# Mutating an antibody against a SEC-C domain protein

The target is a SEC-C domain-containing protein from Planctomycetota bacteria, possibly just one domain of it. The site is a largely helical surface, edged by loops, that mixes charged and hydrophobic side chains. The binder is an antibody Fv. Every structure and binding effect here is computed, and none is measured.

Target: MTALSRGYVWSQGVPMGLYTRQKIENWVSDFCGSDAVLSLSTGIREYAPELLTTFLVAACEARDVEPEEIEEPDLKPALLKLARLQLPASVKLEVPALCGEMLADLESQGRLSGGRVLGAYVRALKEAFAEDASGKPKPITRPGSRIGRNDPCPCGSGRKYKKCCGND

Starting antibody: VH: QVQLKESGPGLVAPSQSLSITCTVSGFPIALRYFHWVRQPPGKGLEWLGIIEHDGDTDYDSALMSRLSISKDNSKSQVFLKMNSLQSTDTAMYYCASGLAFDPIGMDYWGQGTLVTVSA VL: DVLMTQTPLSLPVSLGDQASISCRSSQILVDSNGKTYLEWYLQKPGQSPKLLIYKVSRRFSGVPDRFSGSGSGTDFTLKISGVEAEDLGVYYCFQITHSPYTFGGGTQLEIK

A model of the two together, with the target as the first chain:
């Protein structure tokens, strides 16, 4: 890993989006190696590095922002994606708390302004997370948009809707 | 610390079936999707199919009638089966993974296992 | 299915040169959310492929900044500013926007 030091002059720091994944991974590794994780059960700790990476990546993806720029509207969609993972039920119960602790830790490390408030918001989503984790049906159906995820995509590709036009 | 390792039969006769196991260590496979990719000797990479974190699958159009991908989360293993082998199925076979809901396709790759289809 | 066409098939360079590799798709690689999932991989001799670039232009962890990706729609480019010996191998573009996912045919970067 030698090219990052090759004499570039960064007038405003690291360019946006170029090394975002490495930054997220480093921040998650710092958290998972710290005392902050000790408030959580040992069962979630083996999942925590990839759960938190998924959470932060998903939170950044919607608006293409850096993790320092995460805002409240980014958090609920990211958290609810984790509800769909095939995790042990006891691990799922702790996911909102895990993600909330991560956000609070990011503020304490000077990495995310407002991280404690954002963390509290995420913890408050426990009921919404539990409902989505139970697999409850989506409540709203639009006229003409009743294409199942595994149905042929209407674009004519012959692929499942979820793998083509329905992929978010 | 994260490792994917393919284990396959090496030499297989034509018309027989191929079974390859990808054994995963260093992370829970419940959080990941897995691709199978092959490379015939001296040729390019060919995508074969994917199994998502929830077990849903999709395959290359030309090969889908002969392919089956499955997994066992408790054993941290992902499986590829291919039926009706021909000499053109001779290739290095790779498993590769990505994190669920990640914009990245394949951030980890196995070392590959060579399968030769010969009479 | 999406056909991915890479040019050139072989690219001889001198060390220190800039290299440019083109990847063209038969379909627009923008999904319904406006996102493009176009990737570049390097396979060095005797090794598994390694991710270099994802989402058109984002470098993966540890990838030197001499690698840059660009493009939109159906036309994508990987550039290497100041080719080093460790950059030699075969480069593949890969689209993961539309299933079934597809690789380009590869471009071999080699020393003159």
């Amino acid at each position: 890993m030698t090219a990052l030091s090759r004499g570039y002059v960064w007038s405003q720091g690291v360019p946006m989006g170029l090394y975002t994944r490495q930054k997220i991974e480093n921040w998650v590794s710092d958290f998972c190696g710290s005392d902050a994780v000790l408030s959580l059960s040992t069962g979630i700790r083996e999942y925590a590095p990839e759960l938190l990476t998924t959470f932060l990546v998903a939170a950044c993806e919607a608006r293409d922002v850096e993790p320092e720029e995460i805002e409240e509207p980014d958090l609920k969609p990211a958290l609810l994606k984790l509800a769909r993972l095939q995790l042990p039920a006891s691990v799922k119960l702790e996911v909102p708390a895990l993600c909330g602790e991560m956000l609070a830790d990011l503020e304490s490390q000077g990495r995310l302004s407002g991280g404690r408030v954002l963390g509290a918001y995420v913890r408050a989503l426990k009921e919404a997370f539990a409902e989505d984790a139970s697999g409850k049906p989506k409540p709203i159906t639009r006229p003409g948009s009743r294409i199942g995820r595994n149905d042929p995509c209407p674009c004519g590709s012959g692929r499942k809707y979820k793998k083509c036009c329905g992929n978010d | 610390q994260v490792q994917l390792k393919e284990s396959g039969p090496g030499l297989v006769a034509p018309s027989q079936s191929l079974s390859i196991t990808c054994t995963v260590s260093g992370f829970p496979i419940a959080l990941r999707y897995f691709h199978w990719v092959r490379q015939p000797p001296g040729k390019g990479l060919e995508w074969l199919g994917i199994i998502e974190h929830d077990g849903d699958t999709d395959y290359d159009s030309a090969l889908m009638s002969r392919l089956s991908i499955s997994k066992d989360n408790s054993k941290s293993q992902v499986f590829l089966k291919m039926n009706s082998l021909q000499s053109t199925d001779t290739a290095m076979y790779y498993c590769a993974s990505g994190l669920a809901f990640d914009p990245i396709g394949m951030d980890y790759w196995g070392q590959g296992t060579l399968v030769t289809v010969s009479a | 299915d999406v056909l991915m066409t890479q040019t050139p098939l072989s690219l001889p360079v001198s060390l220190g040169d800039q290299a440019s590799i083109s990847c063209r798709s038969s379909q627009i690689l923008v999904d319904s959310n406006g996102k493009t999932y176009l990737e570049w991989y390097l396979q060095k001799p005797g090794q598994s492929p390694k991710l270099l670039i994802y989402k058109v232009s984002r470098r993966f962890s540890g990838v030197p900044d001499r690698f840059s990706g660009s493009g939109s729609g159906t036309d994508f480019t990987l550039k290497i500013s100041g080719v080093e010996a460790e950059d030699l191998g075969v480069y593949y573009c890969f689209q993961i926007t539309h299933s079934p996912y597809t690789f380009g045919g590869g471009t071999q970067l080699e020393i003159k």

H: and L: mark heavy- and light-chain residues, numbered sequentially along each chain, and unprefixed residues belong to the target. Each candidate is made from the parent, the best design so far, and compared with it.

## H:L31→I, H:H53→F and L:R58→K

H:L31, in CDR-H1, rests against Y47, E50, L51 and L87. H:H53, in CDR-H2, touches L85, and L:R58, in CDR-L2, forms salt bridges with E61 and D64. Would this candidate bind better or worse than the parent?

Better, by prediction, and it becomes the parent. In a shifted pose, H:I31 meets E50 and L85, H:F53 lies against R84, L85 and T141, and L:K58 keeps the D64 bridge. Phenylalanine may suit the greasy L85 better than histidine does, though no mutation is isolated.

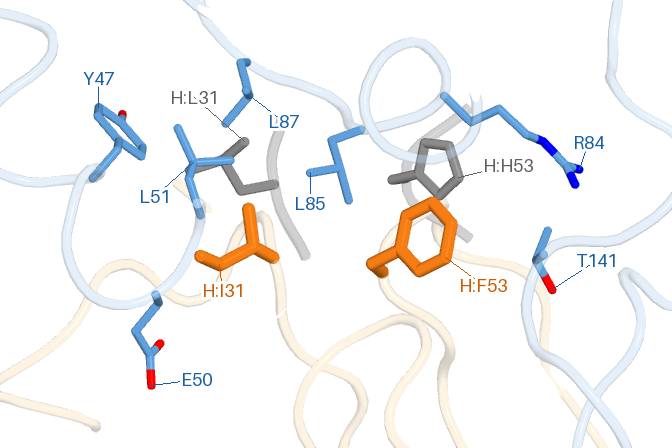
H:L31→I and H:H53→F near Y47, E50, R84 and L85, with old side chains gray, new ones orange and target residues blue. Here and below, any dashes link polar atoms that lie close in one sampled model; a bond that most other predictions lack is treated as absent in the text.

## H:R32→L and L:S32→R

H:R32, in CDR-H1, pairs with E50 but sits near the like-charged R21. L:S32, in CDR-L1, has no lasting contact. Weaker or stronger with these mutations?

Far weaker, as modelled, with no reliable placement on the target. Leucine cannot form the E50 salt bridge, which may outweigh any relief from repulsion. The added arginine could also be responsible.

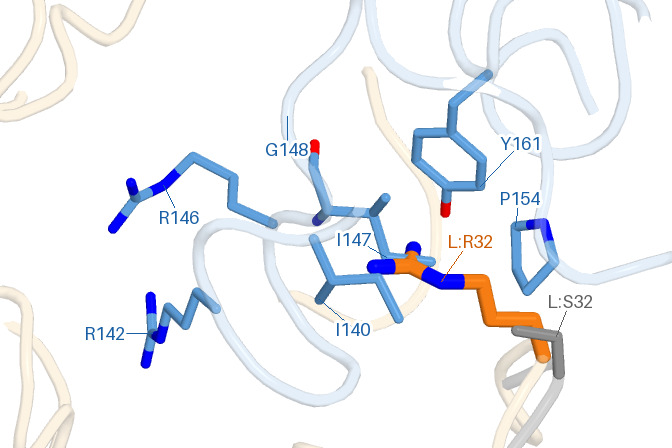
L:S32→R, laid onto the parent's pose, near R142, R146 and Y161.

## H:E52→Q and H:D102→W

H:E52, in CDR-H2, hydrogen-bonds to T141, and H:D102, in CDR-H3, forms a salt bridge with R21. Would the candidate bind more weakly than the parent, or more strongly?

Much more weakly, the prediction says. H:Q52 holds no steady contact, H:W102 only grazes E61, and H:F27 and H:L99 come away from E50. The bulky indole seems to gain little in exchange for the lost polar contacts.

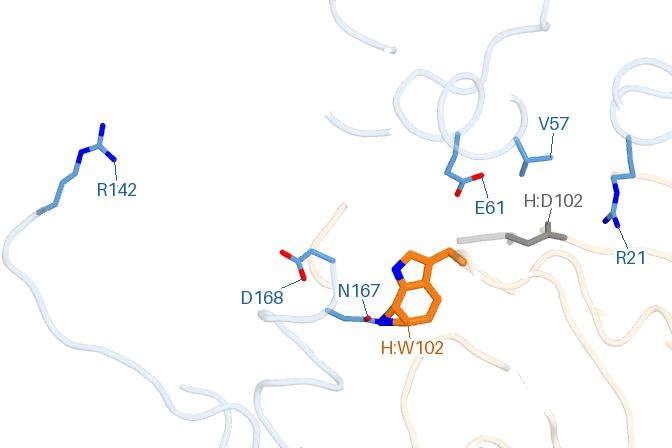
H:D102→W near R21, V57 and E61.

## L:I96→T and L:Y101→L

Neither of these CDR-L3 residues touches the target consistently. Is this candidate predicted to bind the target better or worse than the parent?

Predicted binding is far worse. Both new residues reach G144, L:T96 through a backbone hydrogen bond, but the pose moves and heavy-chain contacts with S5 and T54 disappear. The original residues may help support the neighbouring loops.

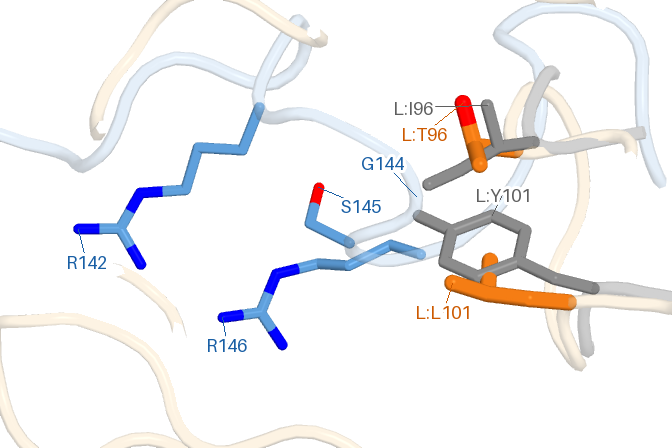
L:I96→T and L:Y101→L near R142, G144 and S145.

## H:Y33→G, H:A100→G and H:Y108→W

H:Y33, in CDR-H1, leans on R142. In CDR-H3, the H:A100 backbone hydrogen-bonds to T54, and H:Y108 covers S5 and R6. Is this candidate weaker or stronger?

It is expected to be far weaker, and no dependable pose emerges. Glycines may loosen the loops, or tryptophan may crowd its surroundings. The effects cannot be separated.

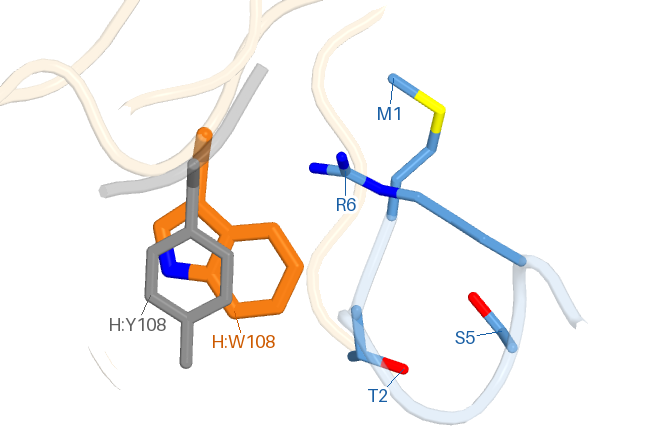
H:Y108→W near T2, S5 and R6.

## H:L99→I and L:Y54→F

H:L99, in CDR-H3, sits against E50, T53 and T54, while framework residue L:Y54 brushes R21. Would these mutations weaken binding or strengthen it?

Most likely weaken it greatly, as the modelled complex becomes uncertain. Isoleucine branches closer to the backbone and may fit the helix poorly, while phenylalanine lacks tyrosine's hydrogen-bonding hydroxyl. Either could matter.

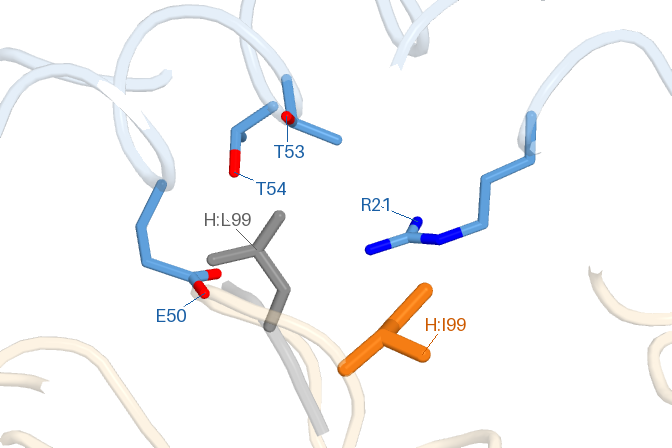
H:L99→I near E50, T53 and T54.

## H:D102→Y and L:R59→K

H:D102 pairs with R21. L:R59, in CDR-L2, lies along Y19 and hydrogen-bonds to it. Would this candidate bind better or worse than the parent?

Neither: binding is predicted to be about the same, and the parent stays. The pose shifts, H:Y102 settles against A58, E61 and K81, and L:K59 still touches Y19. Tyrosine's packing may repay the lost salt bridge, as tryptophan's slight contact apparently did not.

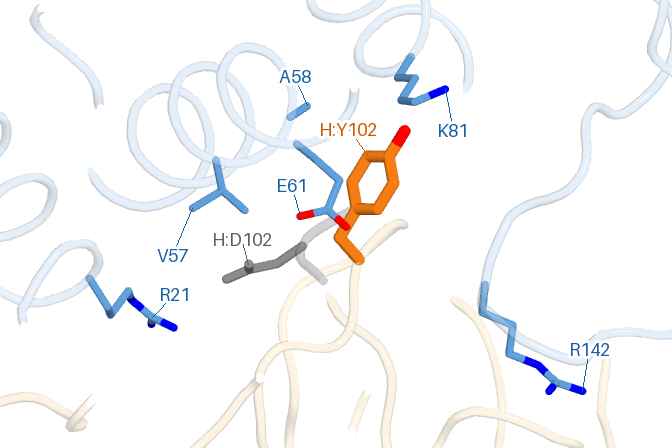
H:D102→Y near R21, A58, E61 and K81.

## H:D107→Q and L:Y37→Q

H:D107, in CDR-H3, forms a salt bridge with R21. L:Y37, in CDR-L1, hydrogen-bonds to E61 and touches P143 and G144. Weaker or stronger with glutamines here?

Far weaker in the prediction, which finds no convincing pose. Removing a negative charge beside R21 is a plausible cause, although the tyrosine's contacts are at stake too.

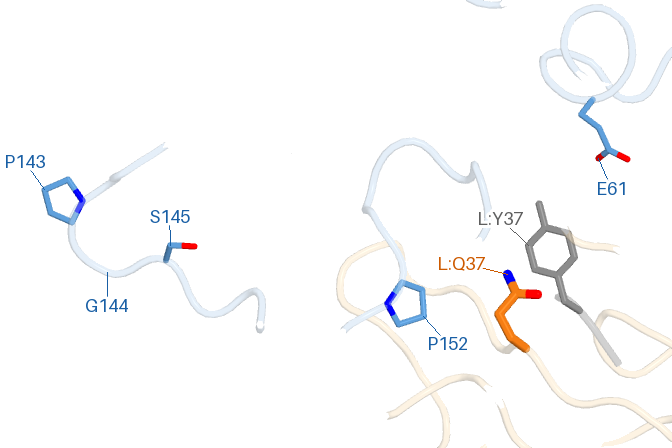
L:Y37→Q near E61, P143 and G144.

## H:F53→H and H:L99→T

H:F53 covers R84, L85 and T141, and H:L99 lies on E50, T53 and T54. Would this candidate hold the target more weakly or more strongly?

Far more weakly, in all likelihood, with no trustworthy modelled pose. The starting antibody docks with histidine at H:53, so suspicion falls on threonine. Like isoleucine, it branches near the backbone, though neither is tested alone.

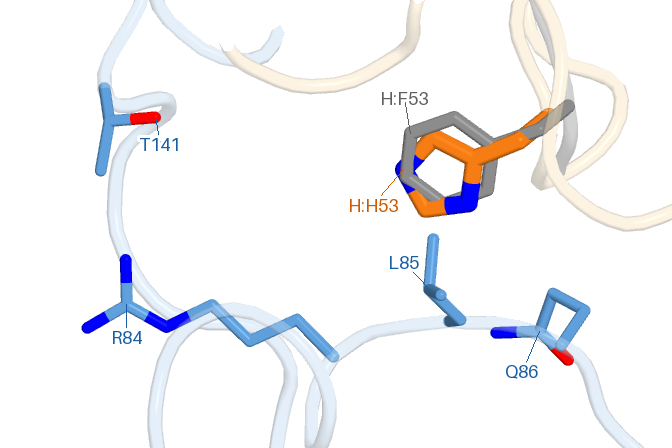
H:F53→H near R84, L85 and T141.

## H:D58→E and L:K55→T

H:D58, in CDR-H2, only skims R149. L:K55, in CDR-L2, bridges to E61 and D64. Better or worse than the parent?

Much worse, as computed, and the antibody finds no settled position. Glutamate preserves its predecessor's charge, but short, neutral threonine cannot pair with the acidic patch, making it the likelier cause.

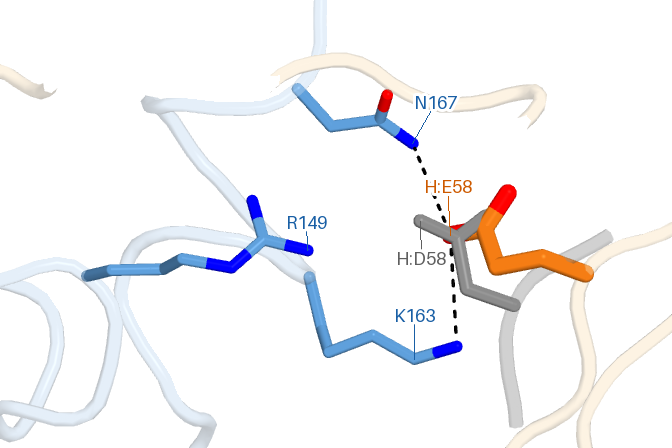
H:D58→E near R149, K163 and N167.

## H:G105→D and L:H98→Y

These residues, in CDR-H3 and CDR-L3 respectively, make no regular target contact. Is the candidate weaker or stronger?

Neither, by prediction, so the parent is kept. Both replacements also stay clear of the target. Elsewhere, gains at R6 and Q22 may offset losses at P143 and S5.

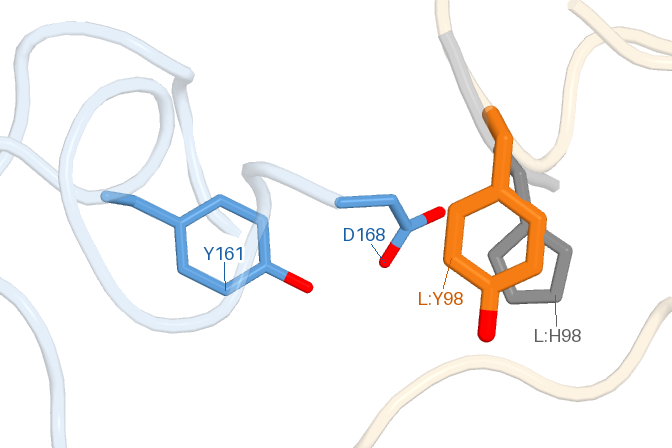
L:H98→Y near Y161 and D168.

## H:G55→D and L:R59→L

H:G55, in CDR-H2, has no stable contact, while L:R59 touches and hydrogen-bonds to Y19. Would binding be weaker than the parent's, or stronger?

Stronger, the modelling suggests, and this becomes the parent. L:L59 nestles against L18 and Y19, with a backbone hydrogen bond to L18. H:D55 just reaches Q86. The pose shifts, adding hydrogen bonds from H:N73 to Q86 and from L:K58 to G17 while giving up those to S5 and T54. Leucine plausibly suits this hydrophobic loop better than arginine or lysine, though H:D55 may contribute.

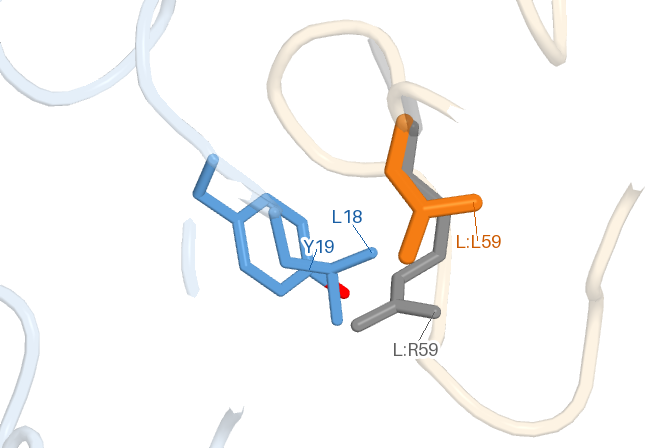
L:R59→L beside L18 and Y19, with the old binder laid onto the new pose.

## H:D54→S and H:P103→D

H:D54, in CDR-H2, lightly touches Q86, and H:P103, in CDR-H3, presses against E61. Does this candidate bind better or worse?

Far worse, according to the prediction, with no credible pose. Aspartate would put a negative charge beside E61 and remove proline's rigidity, though the serine cannot be ruled out.

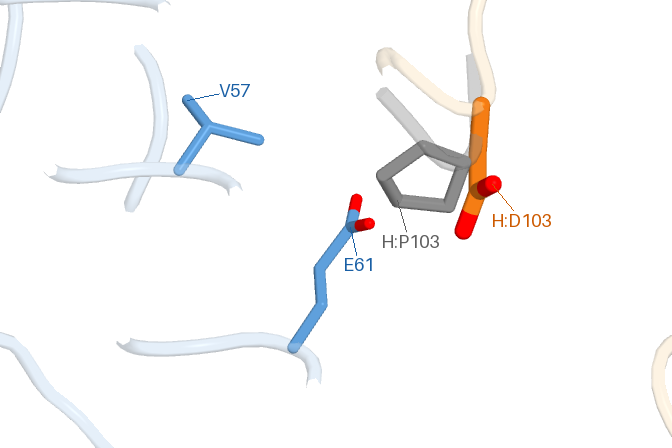
H:P103→D near V57 and E61.

## H:Y33→D and L:Y37→L

In the present parent's pose, H:Y33 has no steady contact and L:Y37 only brushes E61. Weaker or stronger without these tyrosines?

Stronger, the prediction indicates, and both mutations are carried forward. Neither new residue touches the target consistently, so direct contacts do not explain the gain. Elsewhere, H:D55 now hydrogen-bonds to Q86, H:R32 no longer crowds R21, and H:F101 leaves L85. The earlier losses with glycine and glutamine here involved other mutations and another parent, so they do not show that tyrosine is required.

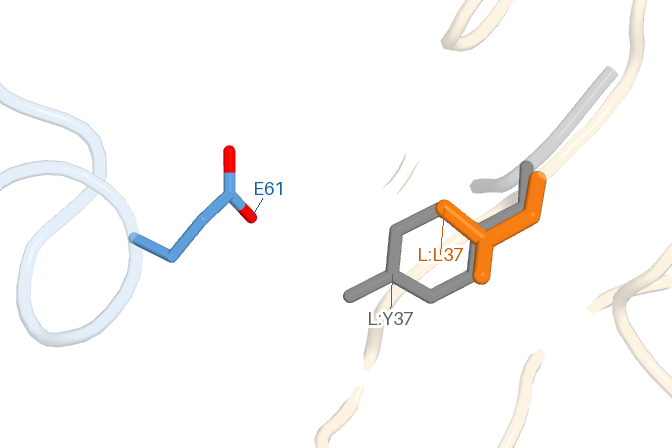
L:Y37→L near E61.

## H:T57→I and L:Y54→I

H:T57, in CDR-H2, grazes K163. L:Y54 now lies against R21 and hydrogen-bonds to its backbone. Would isoleucines weaken or strengthen binding?

Most likely weaken it sharply, on the prediction. H:I57 still only grazes K163, while L:I54 contacts Y19 instead of R21. The pose shifts, H:D102 loses its R21 bridge, and H:R32 again approaches R21. Both replacements tried for L:Y54 lack its hydroxyl, which hints that this group matters.

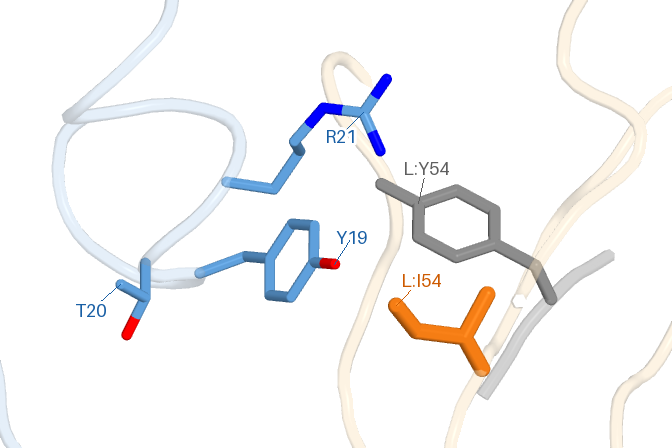
L:Y54→I near Y19, T20 and R21.

## What this target wants

The best design carries H:L31→I, H:Y33→D, H:H53→F, H:G55→D, L:Y37→L, L:R58→K and L:R59→L. It is predicted to bind far better than the start, with a confidently modelled interface.

Final antibody: VH: QVQLKESGPGLVAPSQSLSITCTVSGFPIAIRDFHWVRQPPGKGLEWLGIIEFDDDTDYDSALMSRLSISKDNSKSQVFLKMNSLQSTDTAMYYCASGLAFDPIGMDYWGQGTLVTVSA VL: DVLMTQTPLSLPVSLGDQASISCRSSQILVDSNGKTLLEWYLQKPGQSPKLLIYKVSKLFSGVPDRFSGSGSGTDFTLKISGVEAEDLGVYYCFQITHSPYTFGGGTQLEIK

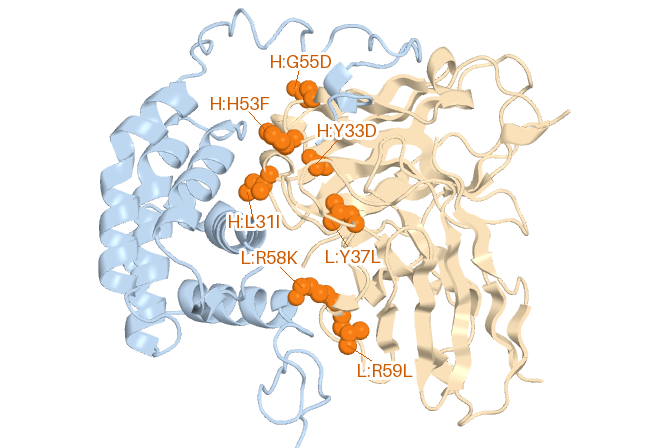
The whole final complex, with the target pale blue, the binder pale orange and side chains that differ from the start as orange spheres.

Since mutations come in groups, individual preferences remain inferences. The predictions favor complementary charges: H:D102 and H:D107 at R21, H:R32 at E50, L:K35 and L:K55 at E61 and D64, L:K58 at E66, and H:D56 at K163. Tyrosine appears to be a tolerable alternative at H:102.

They also favor hydrophobic packing, with H:I31 against Y47, L51 and L85, H:F53 against R84 and L85, H:L99 against E50 and T53, and L:L59 against L18 and Y19. Hydrogen bonds from L:Y54 to the R21 backbone and from H:D55 to Q86 complete the fit.

They disfavor removing charges without compensating contacts, placing an acid beside E61, branching near the backbone at H:99, and replacing L:Y54 with a side chain that cannot hydrogen-bond.